# How a nanobody reads the loop and strand edge of a FeoA-like domain

The target is a FeoA-like domain-containing protein from Chloroflexota, annotated as a ferrous iron transporter. The binder, a nanobody, covers a mixed surface: a helix with both greasy and arginine side chains, a proline-rich loop, and neighboring strands that offer arginines, a glutamate and an exposed backbone edge. Such a surface invites three kinds of contact: apolar packing, charge pairing and strand-like backbone hydrogen bonds.

Structures and binding effects alike are computed here, not measured, and they may be wrong.

Target sequence: MTLLNAPQDTWLKVIALEGGRNLRARLTQYGLFEGDSVRVVRAAPLRGPLIIEVNGREIALGRRVADKIVVEAKDATGADRPTQ

Starting nanobody sequence: DVQLVESGGGLVHPGGSLRLSCAASGRTSSIYAMGWFRQAPGKDREFVAAIRWRDGSTYYADSVQGRFTISRDNDKNSVYLQMNSLKPEDTAVYYCAALVRVSATSSEIFDLYWGRGTQVTVSS

Modelled complex:
């Protein structure tokens, strides 16, 4: 699934960045890497940019960018990651 | 960078009205959207309303639709939240937020800025 389709308020693992070399480079510059844990903040029921938590920081991603970030659910356990 | 200053919070009886203001300063030419979030004690921060800077499109949480109106003043780089028919469940700290493009080339990656918050209390 992609970050755009992922459940909110659930820790997810980034498994791929599909938007090409330029998008991957920009996301990496803003601190989003394959293997990172991310959480979509429960704040956006509307069609605006998504607010995500990653590496103890909040950033916002446009919906097109979010749809290029492949994630897998951690089944809402969150136990594989240290407290933020 | 962008700085956000909220005002207009206070105490009001159920059914009353308040108008919140948020003024933005600093790198305001790169603002993509501004809006309001709120957080009640012991609860998660939740989205309230937003306005997109380019075309003035507005968005509301279901819980406030029809009671709250977001607007902007282009000349003052300010947004306003008119809150009508207030209920005790609207009690929270209200935070102004801004999404600011990380580069002039219009990426879909945004910095997120928060104000300090303003208290709104709806009580008898």
């Amino acid at each position: 699934m992609t970050l755009l389709n992922a459940p909110q308020d659930t820790w997810l693992k980034v498994i791929a960045l599909e938007g090409g070399r330029n998008l991957r480079a920009r996301l990496t510059q803003y601190g989003l890497f394959e293997g990172d844990s991310v959480r979509v903040v429960r704040a956006a029921p509307l069609r605006g940019p998504l607010i995500i938590e990653v590496n103890g920081r909040e950033i916002a991603l446009g919906r097109r960018v979010a749809d290029k970030i492949v994630v897998e659910a951690k089944d809402a356990t969150g136990a594989d990651r240290p407290t933020q | 960078d962008v700085q956000l200053v909220e005002s207009g919070g206070g105490l009001v009886h159920p059914g009353g009205s308040l108008r919140l203001s948020c003024a933005a300063s600093g790198r305001t030419s790169s603002i993509y959207a501004m809006g309001w979030f709120r957080q009640a004690p012991g609860k998660d921060r939740e989205f309230v309303a937003a306005i997109r800077w380019r075309d003035g499109s507005t968005y509301y949480a279901d819980s406030v639709q029809g009671r709250f109106t977001i607007s902007r003043d282009n000349d003052k780089n300010s947004v306003y939240l008119q809150m009508n028919s207030l209920k005790p469940e609207d009690t929270a700290v209200y935070y102004c937020a801004a999404l600011v493009r990380v580069s002039a080339t219009s990426s879909e990656i945004f910095d997120l800025y928060w104000g300090r918050g303003t208290q709104v209390t709806v009580s008898s």

Residues are numbered sequentially along each chain. In the starting model, the binder's CDR3 does most of the work. L99 and F110 lie against target P49, I109 sits among target R26, L27, Y30 and L61, and L112 meets target I51. The backbones of E108 and F110 pair with those of target G62 and A60. Framework residue R45 forms a salt bridge with target E58.

## 1. Y32F, L99V and E108H

The first mutant changes Y32 in CDR1 and L99 and E108 in CDR3. It is predicted to be deleterious, so the starting design remains the baseline. There, L99 rests on target P49, Y32 makes only slight contact with it, and the E108 side chain hydrogen-bonds to the backbone of target R64 and V65. The mutant has no reliable predicted placement, so its new contacts cannot be read. Histidine lacks glutamate's firm negative charge, which may matter beside target arginines, but the three changes are not separated.

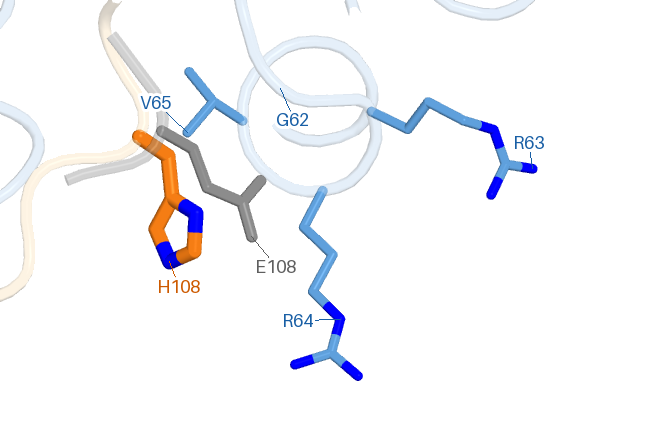
Close-up of E108H, with the old side chain in gray, the new one in orange and target residues G62, R63, R64 and V65 in blue. Dashes in these pictures mark polar contacts in a single prediction; a bond that most other predictions lack is treated as absent in the text.

## 2. A33E, Y59P and F110Y

This mutant places glutamate at 33 in CDR1, proline at 59 in CDR2 and tyrosine at 110 in CDR3. It is predicted to be strongly beneficial and becomes the baseline. A33 and Y59 had no steady target contact. Now E33 forms a salt bridge with target R42, and P59 lies against target P45 and L46. Y110 keeps F110's contacts with P49 and A60, including the backbone hydrogen bond, and adds L61. The whole pose also shifts, and the R52 side chain now hydrogen-bonds to the backbone of P45 and L46. The new charge pair is a likely contributor, though the credit cannot be divided among the three.

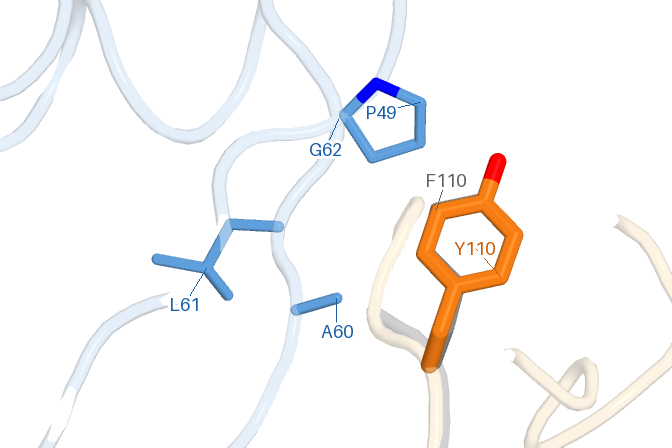
Close-up of F110Y, showing target residues P49, A60, L61 and G62.

## 3. E33D, P59Y and R101P

Here the new E33 and P59 are changed again, together with R101 in CDR3. The mutant is predicted to be harmful, and the baseline keeps E33, P59 and R101. D33 retains the negative charge but loses the salt bridge with target R42, perhaps because aspartate is shorter. Y59 has only a glancing contact with L46, and R52 loses both hydrogen bonds to the loop backbone. Position 101 has no steady target contact before or after, so the contacts say nothing about its share.

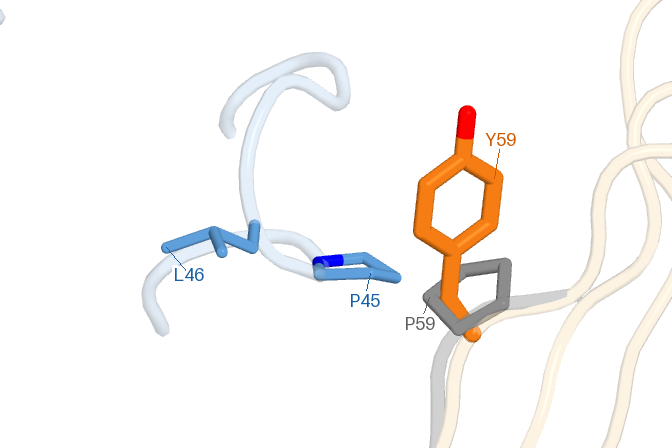
Close-up of P59Y, with the old binder laid onto the new pose and target residues P45 and L46 shown.

## 4. E33Q

This mutant tests position 33 alone, replacing glutamate with glutamine. The change is predicted to be deleterious; E33 stays. Glutamine is close to glutamate in size but neutral, and the salt bridge with target R42 disappears. R52 also loses its packing on L46 and its hydrogen bonds to the backbone of P45 and L46. The simplest inference is that the negative charge itself matters at this position.

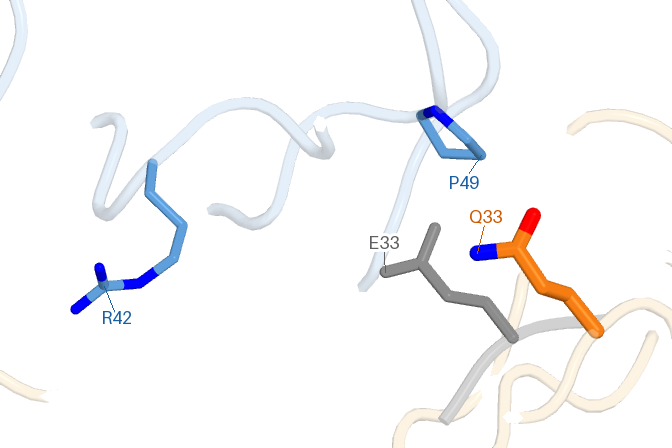
Close-up of E33Q, showing target residues R42 and P49.

## 5. S57W

S57, in CDR2, makes only light contact with target L46, and this mutant replaces it with tryptophan. The prediction is harmful, and the baseline is unchanged. W57 does gain a surface to lie on, target R47, but R52 loses its contacts with P45 and L46. The large aromatic side chain may disturb the neighboring CDR2 contacts, costing more than it brings.

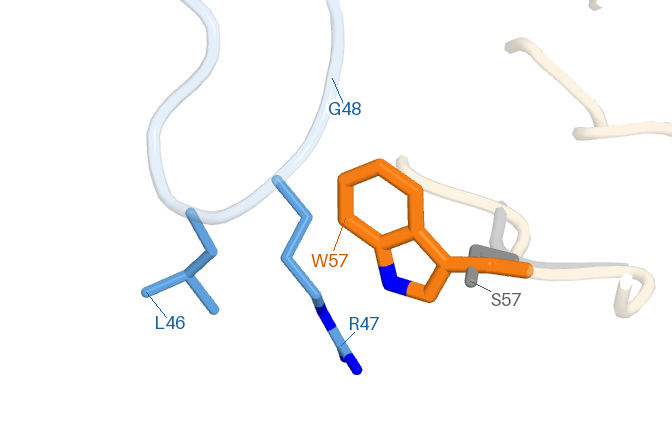
Close-up of S57W, showing target residues L46, R47 and G48.

## 6. P59D

Now position 59 is tested alone, with aspartate in place of proline. This too is predicted to be deleterious, and P59 is kept. Proline rests against target P45 and L46; aspartate merely grazes P45, and the R52 contacts with the loop are lost as well. A charged side chain is probably a poor match for this apolar patch.

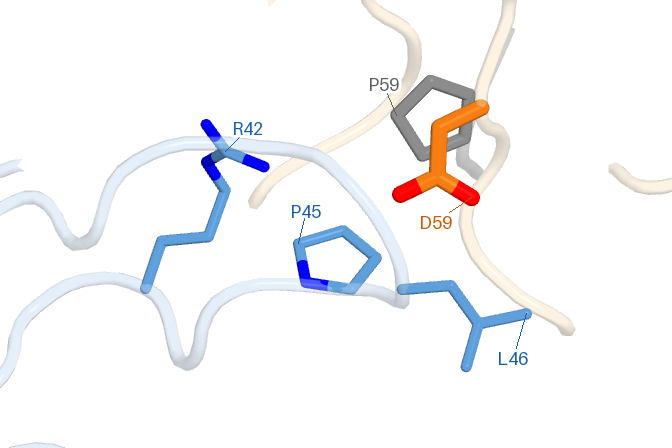
Close-up of P59D, showing target residues R42, P45 and L46.

## 7. A50T, S107D and Y110M

The next mutant changes A50 in CDR2 and S107 and Y110 in CDR3. It is predicted to be strongly harmful, leaving the baseline as it was. M110 preserves the backbone hydrogen bond with target A60 and the packing on P49 and A60, but loses L61. T50 gives up a slight contact with R42, and D107 moves from the edge of R26 to the edge of G62. E108 gains a salt bridge with R26, yet R52 loses its loop contacts. Losing the aromatic ring at 110 may contribute, but the contacts do not fully explain so large a drop.

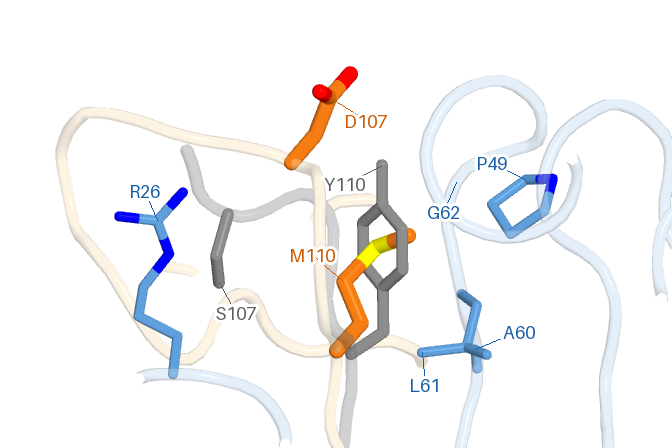
Close-up of Y110M and S107D, showing target residues R26, P49, A60, L61 and G62.

## 8. L112V

L112, near the end of CDR3, lies against target I51 and E58; this mutant shortens it to valine. The change is predicted to be beneficial, and V112 enters the baseline. The contact with I51 goes, E58 remains, and I59 and A60 are added. Valine's smaller side chain may suit this strand better while staying apolar.

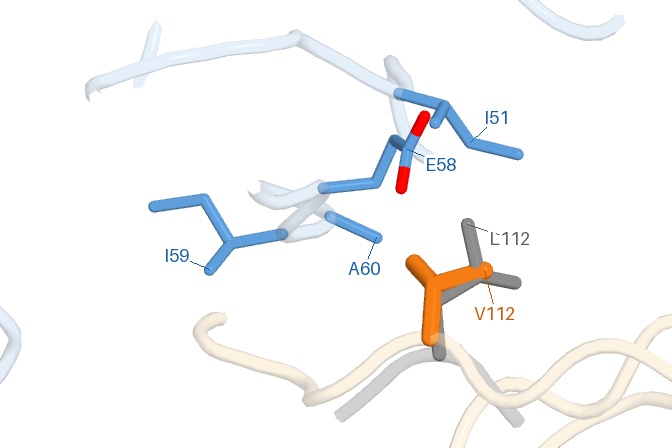
Close-up of L112V, showing target residues I51, E58, I59 and A60.

## 9. P59Y, S107T and D111N

This mutant returns tyrosine to position 59 and changes S107 and D111 in CDR3. It is predicted to be harmful, so none of the three is adopted. Y59 has no steady contact where P59 met target P45 and L46, and R52 loses its hydrogen bond to the L46 backbone. T107 lacks the hydrogen bond that the S107 backbone made to R26. Residue 111 touches nothing steadily in either form. Loss of the compact proline is a plausible part of the cost.

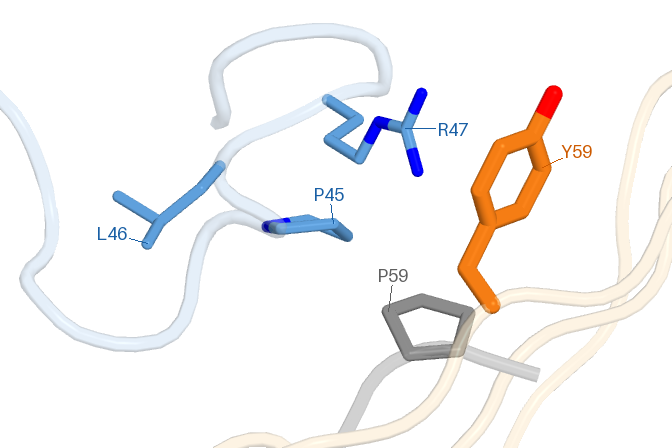
Close-up of P59Y, showing target residues P45, L46 and R47.

## 10. P59I, I109M and Y110V

Three contact residues change at once here, one in CDR2 and two in CDR3. The mutant is predicted to be strongly deleterious, and the baseline stands. In that baseline, I109 sits among target R26, Y30 and L61, while Y110 covers P49 and A60. The mutant's placement is too uncertain to compare contacts. All three replacements are apolar, so greasiness alone does not appear to be enough, but which change does the damage is unknown.

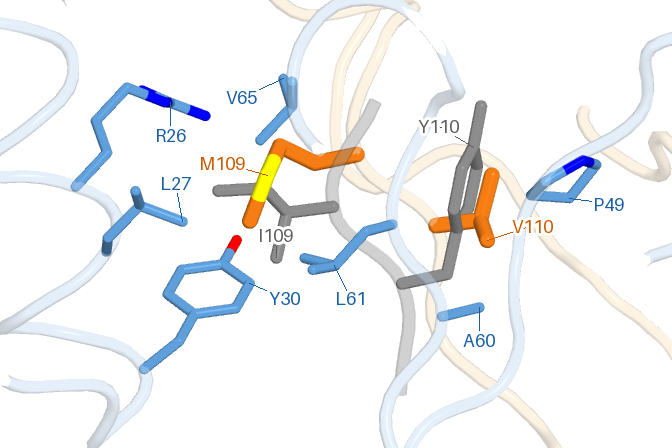
Close-up of I109M and Y110V, showing target residues R26, L27, Y30, P49, A60, L61 and V65.

## 11. S107P

Position 107 is now changed alone, from serine to proline. The effect is predicted to be neutral, and the baseline keeps S107. The backbone hydrogen bond from S107 to target R26 is lost, and P107 makes only a slight contact with V65. That bond therefore seems dispensable in this setting.

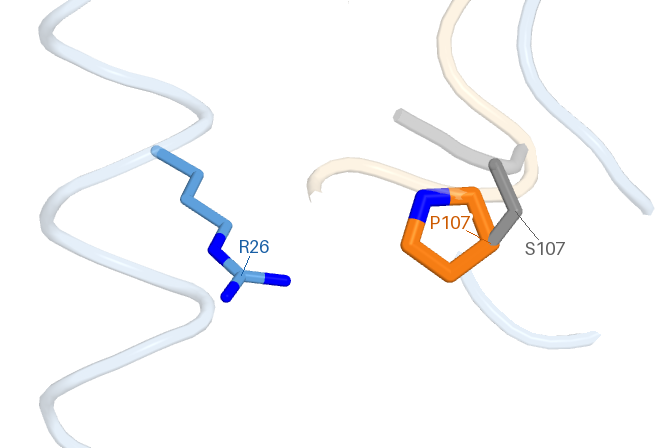
Close-up of S107P, showing target residue R26.

## 12. Y32W, E108T and V112N

This mutant enlarges Y32 and replaces E108 and V112 with polar, uncharged residues. It is predicted to be strongly harmful; the baseline holds. Y32 had been resting on target P49, E108 on G62, R64 and V65, and V112 on E58, I59 and A60. No trustworthy pose is predicted for the mutant. Polar asparagine may be unwelcome where apolar V112 packs, though the other two changes could be equally responsible.

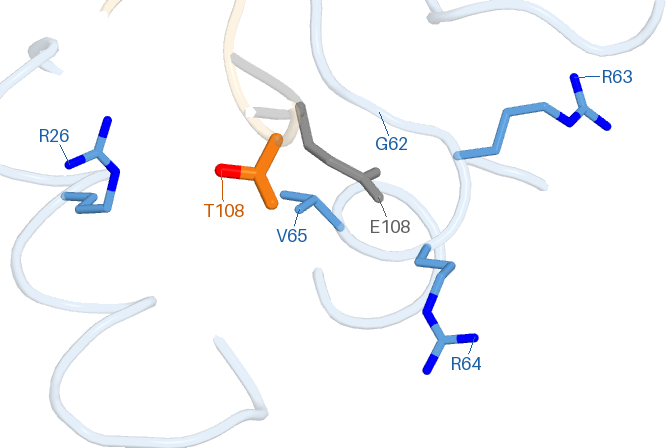
Close-up of E108T, showing target residues R26, G62, R63, R64 and V65.

## 13. P59V, L99N and I109K

Here an apolar residue replaces P59, while polar asparagine and charged lysine replace L99 and I109. The prediction is strongly deleterious, and all three baseline residues remain. L99 had rested on target P49 and A60, and I109 on R26, Y30 and L61. Again the predicted placement is unreliable. Lysine would bring positive charge close to R26, a likely penalty, but its effect is not isolated.

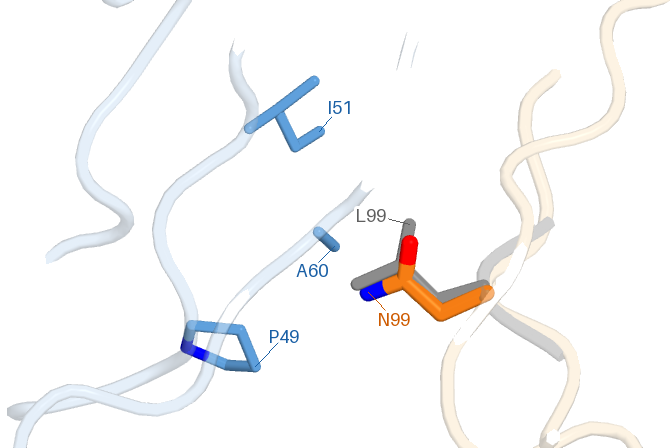
Close-up of L99N, with the mutant laid onto the earlier design's pose and target residues P49, I51 and A60 shown.

## 14. Y32F, L99F and Y110W

This mutant exchanges three side chains around target P49 for other aromatic ones. It is predicted to be strongly harmful, and the baseline does not move. W110 actually gains contact with L61 and G62 and keeps its backbone hydrogen bond with A60. Meanwhile F32 loses P49, F99 shifts from P49 and A60 to I51, and R52 loses its hydrogen bond to the P45 backbone. Extra aromatic bulk may crowd this patch, although the trio cannot show where.

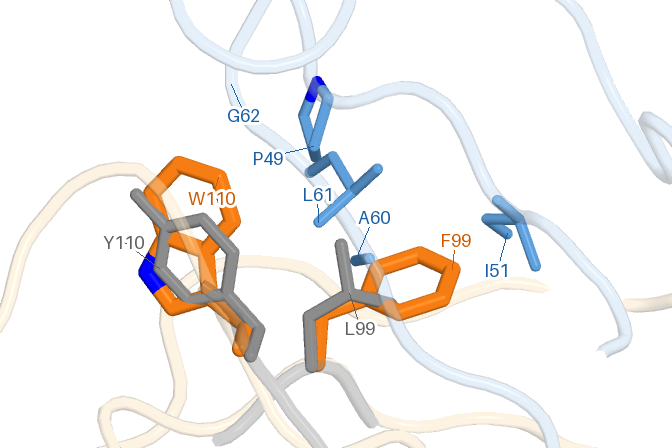
Close-up of Y110W and L99F, showing target residues P49, I51, A60, L61 and G62.

## 15. P59Y, Y110F and V112L

All three positions revert to their starting residues in this mutant. The combination is predicted to be strongly deleterious, and P59, Y110 and V112 stay. F110 keeps the listed contacts of Y110, so contacts do not explain any cost there. L112 retains E58 but loses I59 and A60, while Y59 keeps P45 and loses L46. R45 regains a salt bridge with E58, which evidently does not compensate in the prediction.

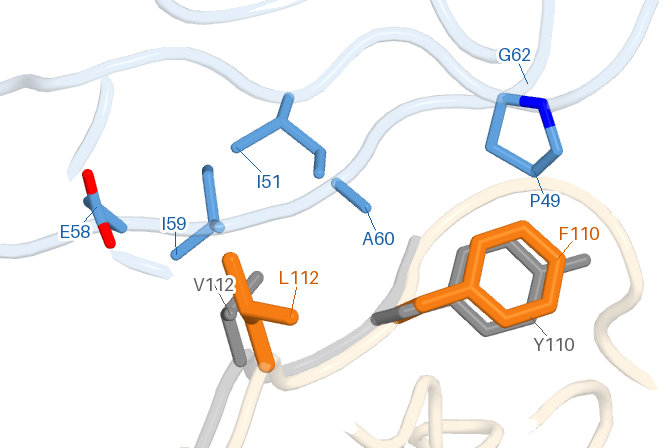
Close-up of Y110F and V112L, showing target residues P49, I51, E58, I59, A60 and G62.

## 16. S106G

S106, in CDR3, hydrogen-bonds to target R26, and this mutant removes its side chain. The change is predicted to be neutral; S106 remains in the baseline. G106 has no steady contact, and the neighboring S107 backbone bond to R26 also disappears. Neither polar link seems to carry much predicted weight.

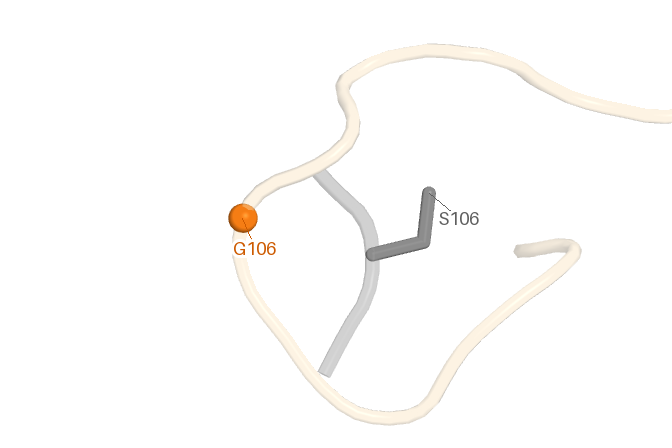
Close-up of S106G, with the old binder laid onto the new pose and no target residue close enough to be drawn.

## 17. S106G, S107P and D111N

This mutant combines the two changes just seen singly with asparagine at 111. It is predicted to be beneficial, and all three changes enter the baseline. The hydrogen bonds to target R26 are gone, but P107 now lies against L23 and R26. Elsewhere, D44 forms a salt bridge with R39, and Y110 regains L61. The added apolar and charged contacts may outweigh the lost polar ones. N111 has no steady contact, so its part is unclear.

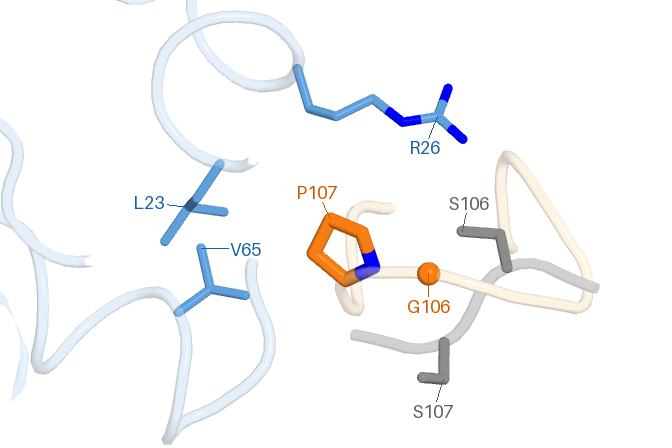
Close-up of S107P and S106G, with the old binder laid onto the new pose and target residues L23, R26 and V65 shown.

## 18. R52V, P59R and E108K

The last mutant removes the arginine at 52, introduces one at 59 and reverses the charge at 108. It is predicted to be strongly harmful, and the baseline is retained. V52 loses every steady contact with target P45 and L46, and R59 only skims P45 and G48. K108 keeps the backbone hydrogen bond with G62 but not the packing. Valine cannot replace arginine's side-chain hydrogen bonds, a probable part of the loss.

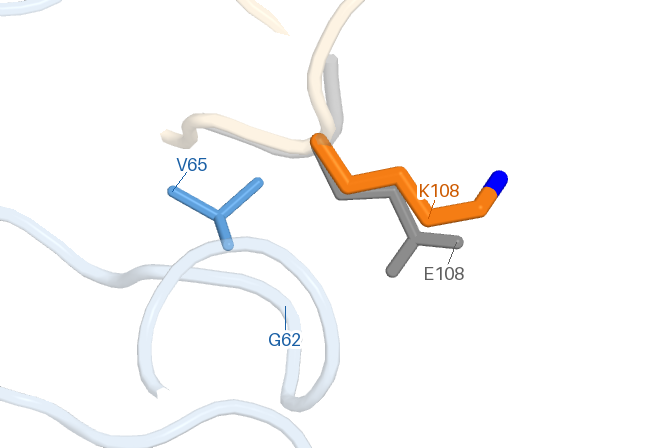
Close-up of E108K, showing target residues G62 and V65.

## The final design

The best design is the mutant from trial 17. It differs from the start by A33E, Y59P, S106G, S107P, F110Y, D111N and L112V, and is predicted to be a far better binder.

Final nanobody sequence: DVQLVESGGGLVHPGGSLRLSCAASGRTSSIYEMGWFRQAPGKDREFVAAIRWRDGSTPYADSVQGRFTISRDNDKNSVYLQMNSLKPEDTAVYYCAALVRVSATGPEIYNVYWGRGTQVTVSS

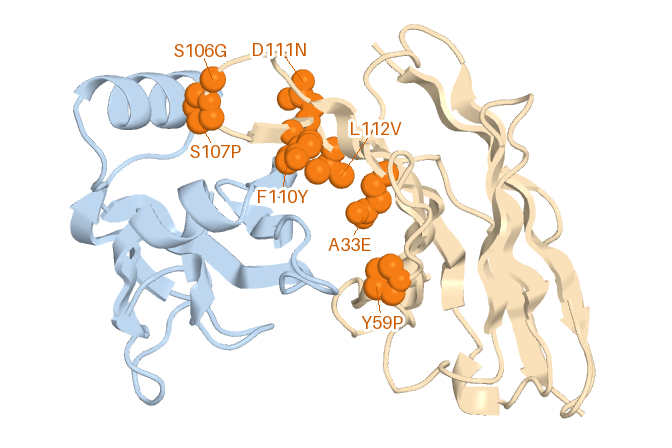
The whole final complex, with the target in pale blue, the binder in pale orange and the side chains that differ from the start as orange spheres.

## What this target wants from a binder

The predictions favor a negative charge facing target R42, supplied by glutamate at 33. Neutral glutamine fails alone, and shorter aspartate fails in company. Beside it, the loop at P45 and L46 favors compact, apolar proline at 59 and an arginine at 52 that can hydrogen-bond to the loop backbone. Aspartate at 59 is unfavorable by itself; tyrosine, isoleucine, valine and arginine there appear only in losing combinations. Bulky tryptophan at 57 is best avoided.

In CDR3, the predictions favor apolar L99 and I109, with tyrosine at 110 over target P49, A60 and L61. The alternatives tried at these positions all lose, but always in groups. Valine at 112 has firmer support, since it improves on leucine alone. Glutamate at 108 is the safer choice near target R64: histidine, threonine and lysine all occur in losing mutants, though never alone. Y32 is likewise best left in place, on similarly shared evidence.

Near target R26, the serines at 106 and 107 look replaceable. Glycine and proline there are neutral singly and favorable together with N111, whose own contribution remains open. Overall, the predictions favor small apolar residues against the strand and loop, well-placed negative charge opposite the arginines, and caution with added bulk.